The target is a dephospho-CoA kinase/protein folding accessory domain-containing protein from Roseomonas.

Target sequence: MRLRCLLGTRVGTRGRSRLLGLDDGRVFLVGHDPIWASLYASEERLIRSALQGLLVDVQHFGSTSIPGIRAKPILDLMVGVRCLSIADRFRPLFDGIGYEFQAGRQVPGGAFFAKGMPRTHHLHVVEWNGWKWRQNLAFRDRLRSAPCLARSYEAEKMALASRYPGDRASYTAAKADFIKRSIDASTL

Starting minibinder: MSAAEQFEEEAESLLENEKYDELVEDLEIALGFLIYLKEQGSEEYESFKKALLKMIDELIEKLEEEKQ

All structures and outcomes here are computed predictions, not verified by measurement.

Binder swaps Ile35→Val and Phe48→Trp: keep or toss, binding-wise?

Either. Predicted binding is about the same, so the starting sequence remains the working design, on which mutants are built until one improves on it. The shorter Val35 no longer reaches the target's Arg142 and Leu188, while Trp48 rests against target Trp131 as phenylalanine does.

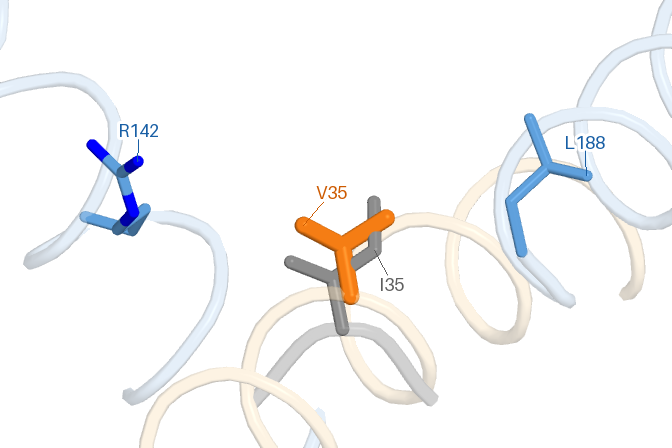
Ile35→Val, with the old side chain in gray, the new one in orange, and target Arg142 and Leu188 in blue. These views use one predicted model apiece and draw its polar contacts as dashes; only those that persist from model to model count as bonds in the text.

True or false: Leu59→Phe would boost the binder's affinity for the target.

False; predicted affinity goes down. Leucine only grazes target Thr172 and Ala176, whereas phenylalanine presses against both. Binder Val24, Ile29 and Ile35 each lose a contact, suggesting that the ring fits at the expense of packing elsewhere.

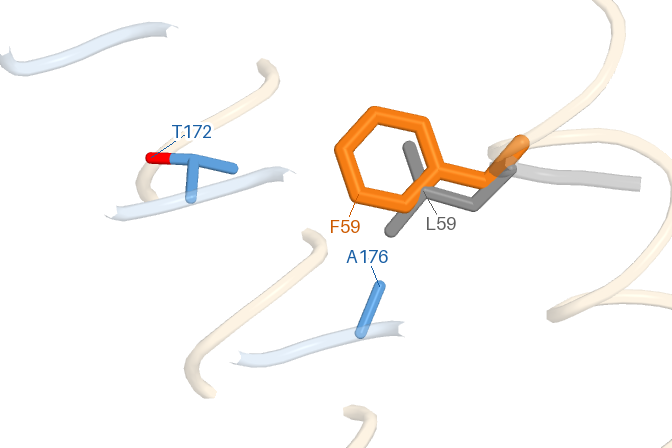
Leu59→Phe beside target Thr172 and Ala176.

How would you characterise the impact of Leu34→Tyr and Asp57→Tyr on the bound state?

The modelled bound state is destabilised. Tyr34 keeps leucine's contact with target Ile183 and adds a hydrogen bond to Ser186. Tyr57 lies against target Lys180 but cannot make aspartate's salt bridge. That loss may matter, though neither swap is tested alone.

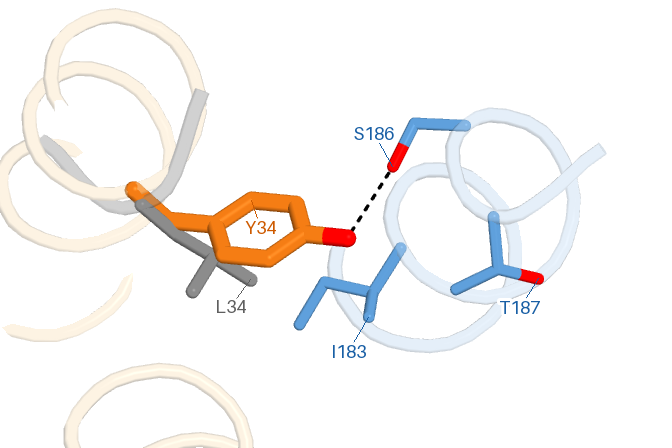
Leu34→Tyr with target Ile183, Ser186 and Thr187.

Leu53→Trp: keep or toss?

Either. Predicted binding is essentially unaffected, and leucine stays. Leucine touches target Ile183, and tryptophan spreads onto Lys180 and Asp184 as well, but binder Val24 loses target Ala176. The wider reach brings no evident benefit.

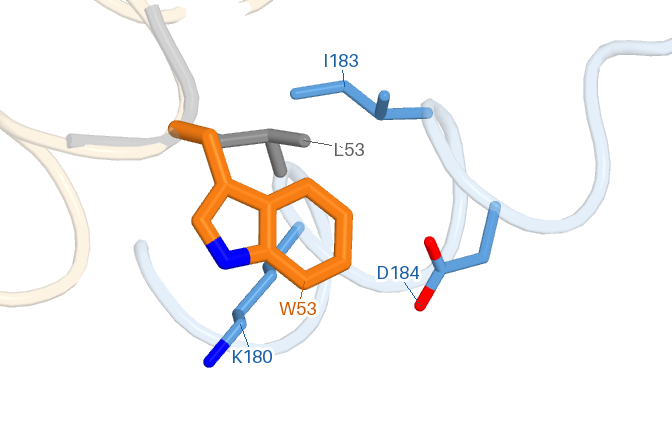
Leu53→Trp near target Lys180, Ile183 and Asp184.

True or false: Leu63→Val would raise affinity.

False; computed affinity stays about level. Valine exchanges leucine's contacts with target Thr172 and Ala173 for Ala169. Nearby binder residues gain contacts while binder Asp26 loses its salt bridge to target Lys132, so the changes may cancel.

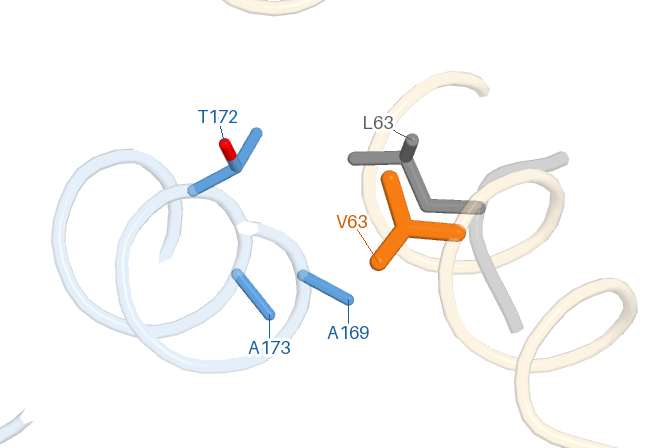
Leu63→Val with target Ala169, Thr172 and Ala173.

What do Val24→Ile and Ile56→Glu do to the bound state?

It is predicted to be severely destabilised. In the working design, Val24 sits against target Thr172, Lys175 and Ala176, and Ile56 against target Ala176, Ile179 and Lys180. The mutant cannot be placed reliably, so its contacts are unknown. Burying glutamate's charge in a largely nonpolar patch is a plausible cause, though the bulkier Ile24 could contribute.

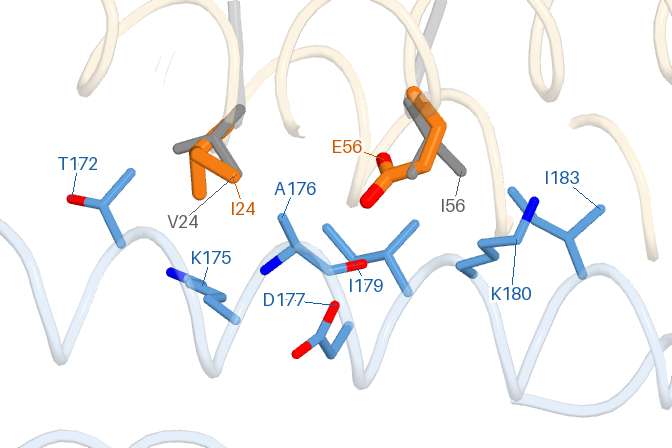
Val24→Ile and Ile56→Glu with target residues including Thr172, Ala176, Ile179 and Lys180.

Ile29→Met with Ile60→Leu: keep or toss?

Keep; predicted binding improves, and both swaps enter the working design. Ile29 touches target Gln135 and Phe139, while Met29 here touches Gln135 and Trp131. Leu60 retains target Ala176 and adds Ala173. Methionine and leucine both lack isoleucine's branch next to the backbone, which may help them fit their helices, but the credit cannot be divided.

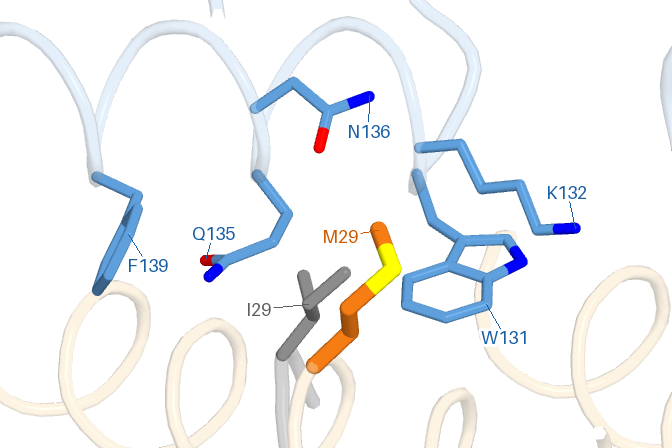
Ile29→Met among target residues including Trp131, Gln135 and Phe139.

True or false: Gln6→Glu would strengthen binding.

False; predicted affinity falls. Glutamine hydrogen-bonds to target Glu127, whereas glutamate leans on target Trp131 instead. Replacing a hydrogen-bond donor with a negative charge probably suits that acidic neighbour poorly.

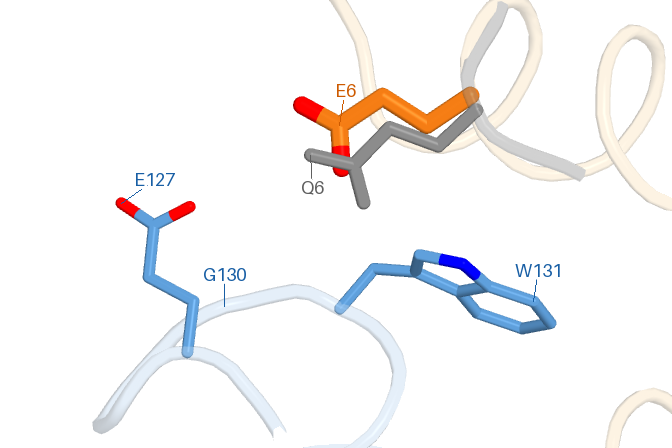
Gln6→Glu near target Glu127, Gly130 and Trp131.

How would you characterise the impact of Lys19→Arg?

The modelled bound state is stabilised, and Arg19 joins the working design. Lysine in this binder loop has no lasting partner, but arginine lies along target Arg105 and hydrogen-bonds to the backbone of Arg105 and Gln106. Its broad tip carries several donors, which likely suits the backbone of this target loop.

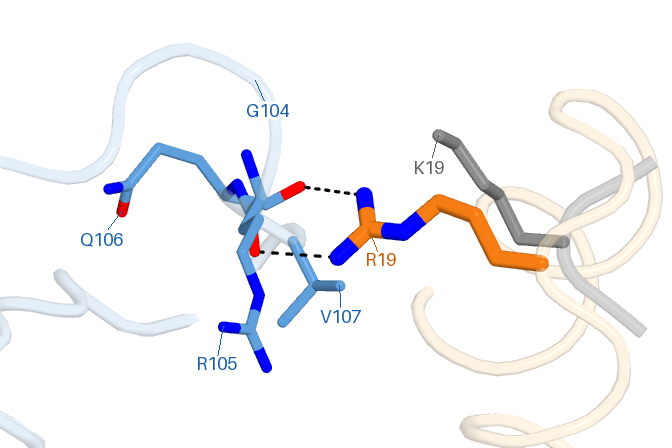
Lys19→Arg beside the target loop from Gly104 to Val107.

Glu9→Pro with Leu59→Met: keep or toss?

Either. Predicted binding hardly changes, and neither swap is carried forward. Pro9 gives up glutamate's contact with target Pro108, while Met59, like leucine, only brushes the target. The binder shifts, gaining contacts with target Arg105, Arg119 and Arg168 and losing some with Trp131 and Val107, apparently an even trade.

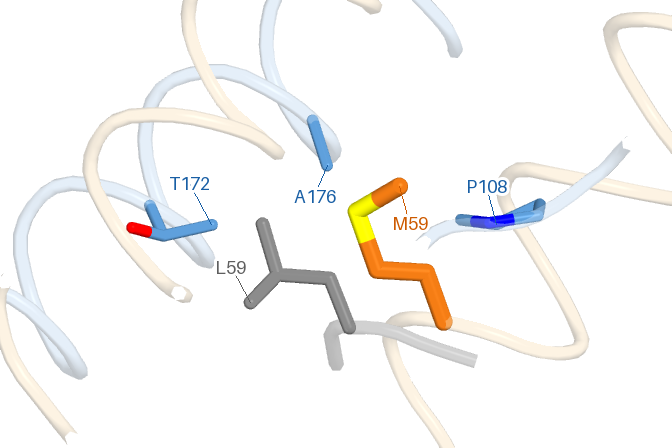
Leu59→Met near target Pro108, Thr172 and Ala176, with the old binder overlaid on the new pose.

True or false: Glu10→Ile with Glu28→Met would boost affinity.

False; computed affinity drops. The glutamates form salt bridges with target Lys132 and Lys175, respectively. Their replacements add nonpolar contacts, Ile10 with target Pro108 and Met28 with target Phe139, Phe178 and Ile179. The extra packing seems not to repay the lost charge pairs.

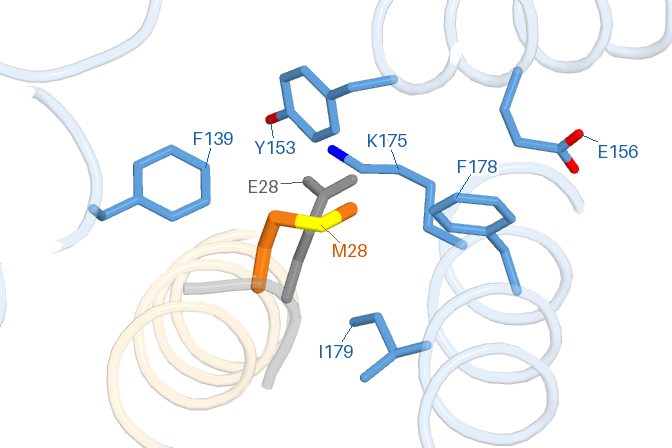
Glu28→Met with target residues including Phe139, Tyr153, Lys175 and Ile179.

How does Asp57→Glu affect the bound state?

It is predicted to be destabilised. Both acids form a salt bridge with target Lys180, and the longer glutamate also rests against that lysine. The contacts do not explain the decline.

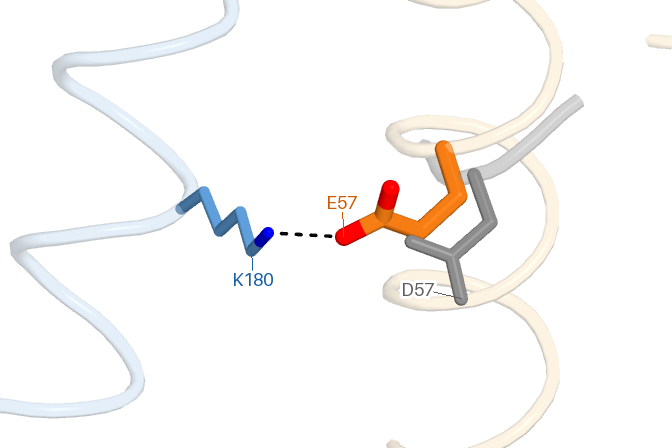
Asp57→Glu beside target Lys180.

Arg19→Asn: keep or toss, binding-wise?

Toss; predicted binding worsens. Arginine's hydrogen bonds to the backbone of target Arg105 and Gln106 disappear, and asparagine finds no stable partner. It is probably too short. Since the longer lysine also does worse than arginine, both reach and the shape of the tip appear to count.

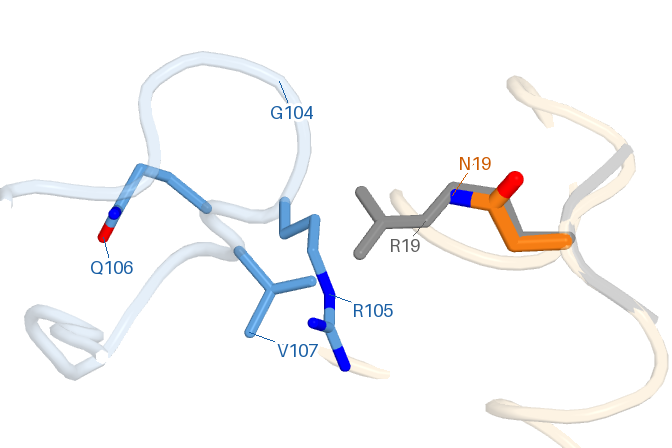
Arg19→Asn beside target Gly104, Arg105, Gln106 and Val107.

True or false: Ser13→Phe with Phe48→Tyr would increase affinity.

True; predicted affinity goes up, and the working design takes both. Serine touches only target Pro108, while Phe13 covers Val107 too, matching a nonpolar ring to a nonpolar patch. Tyr48, with its added hydroxyl, trades contact with target Trp131 for a hydrogen bond to Gln135. Either swap, or both, could be responsible.

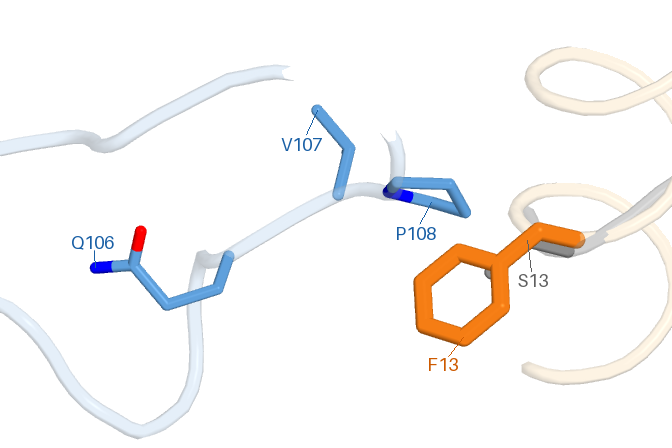
Ser13→Phe with target Gln106, Val107 and Pro108.

How would you characterise the impact of Phe33→Leu on the bound state?

Its predicted stability is largely unaltered, so phenylalanine stays. Both side chains sit against target Arg134, Gln135 and Ala138, suggesting that this spot does not require an aromatic ring.

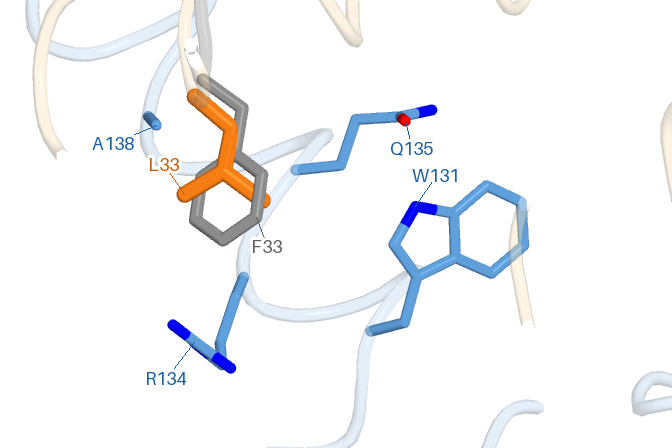
Phe33→Leu near target Trp131, Arg134, Gln135 and Ala138.

Glu10→Asp with Asp26→Gly: keep or toss?

Toss; binding is expected to weaken. Asp10 preserves the salt bridge to target Lys132 but loses glutamate's packing against Trp131 and Lys132. Gly26 forfeits aspartate's bridge to that same lysine and a backbone hydrogen bond to target Gln135. Glycine may also loosen the binder's helix, though the two swaps' effects cannot be separated.

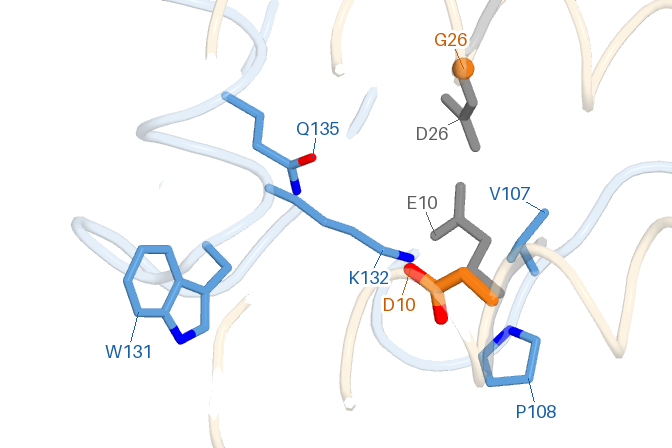
Glu10→Asp and Asp26→Gly with target residues including Val107, Trp131, Lys132 and Gln135.

True or false: Leu59→Glu would boost affinity.

False; predicted affinity goes down. Like leucine, glutamate only skims target Thr172 and Ala176, and contacts elsewhere are both gained and lost, leaving no clear cause. With phenylalanine also worse and methionine tolerated in a paired mutant, this position may prefer a medium-sized nonpolar side chain.

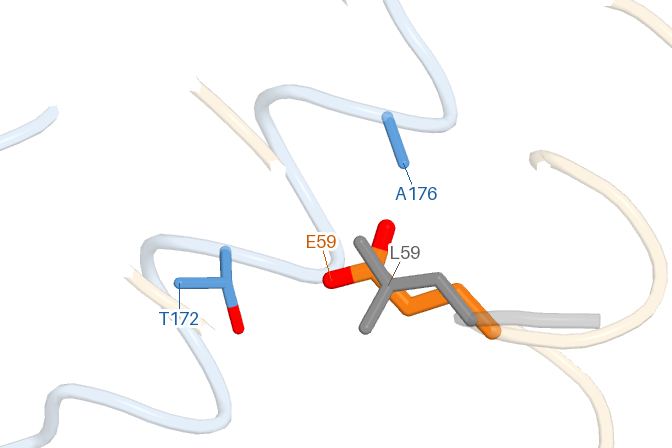
Leu59→Glu beside target Thr172 and Ala176.

Which design comes out best overall?

The working design carrying Ser13→Phe, Lys19→Arg, Ile29→Met, Phe48→Tyr and Ile60→Leu, which is predicted to bind far better than the start.

Final sequence: MSAAEQFEEEAEFLLENERYDELVEDLEMALGFLIYLKEQGSEEYESYKKALLKMIDELLEKLEEEKQ

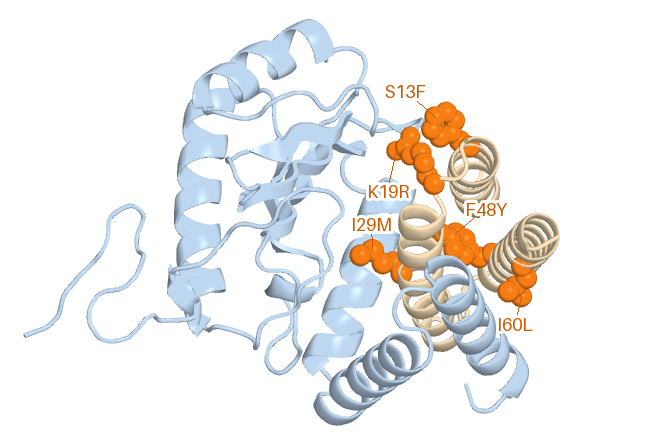
The final complex, with the target in pale blue, the binder in pale orange and the side chains that differ from the start as orange spheres.

What does this target want from a binder?

At the target loop from Arg105 to Pro108, the predictions favor arginine at binder position 19 to hydrogen-bond with the backbone, the only gain traced to a single swap. With support from paired swaps only, they also favor Phe13 over target Val107 and Pro108, Tyr48 bonded to target Gln135, and Leu60 against target Ala173 and Ala176. The same holds for the flexible Met29, which ends up among target Phe61, Gln135, Asn136 and Phe139.

Along the target helix from Thr172 to Ile183, the favored design presents nonpolar side chains, including Val24, Leu31, Leu34 and Ile56. Acids meet the target's lysines: binder Glu10 and Asp26 pair with Lys132, Glu28 with Lys175, and Asp57, in preference to glutamate, with Lys180.

Binder positions 33, 53 and 63 each tolerate the nonpolar alternative tried. The predictions argue against glutamate at 6, 59 and probably 56, phenylalanine at 59, asparagine at 19, and giving up salt bridges for extra packing.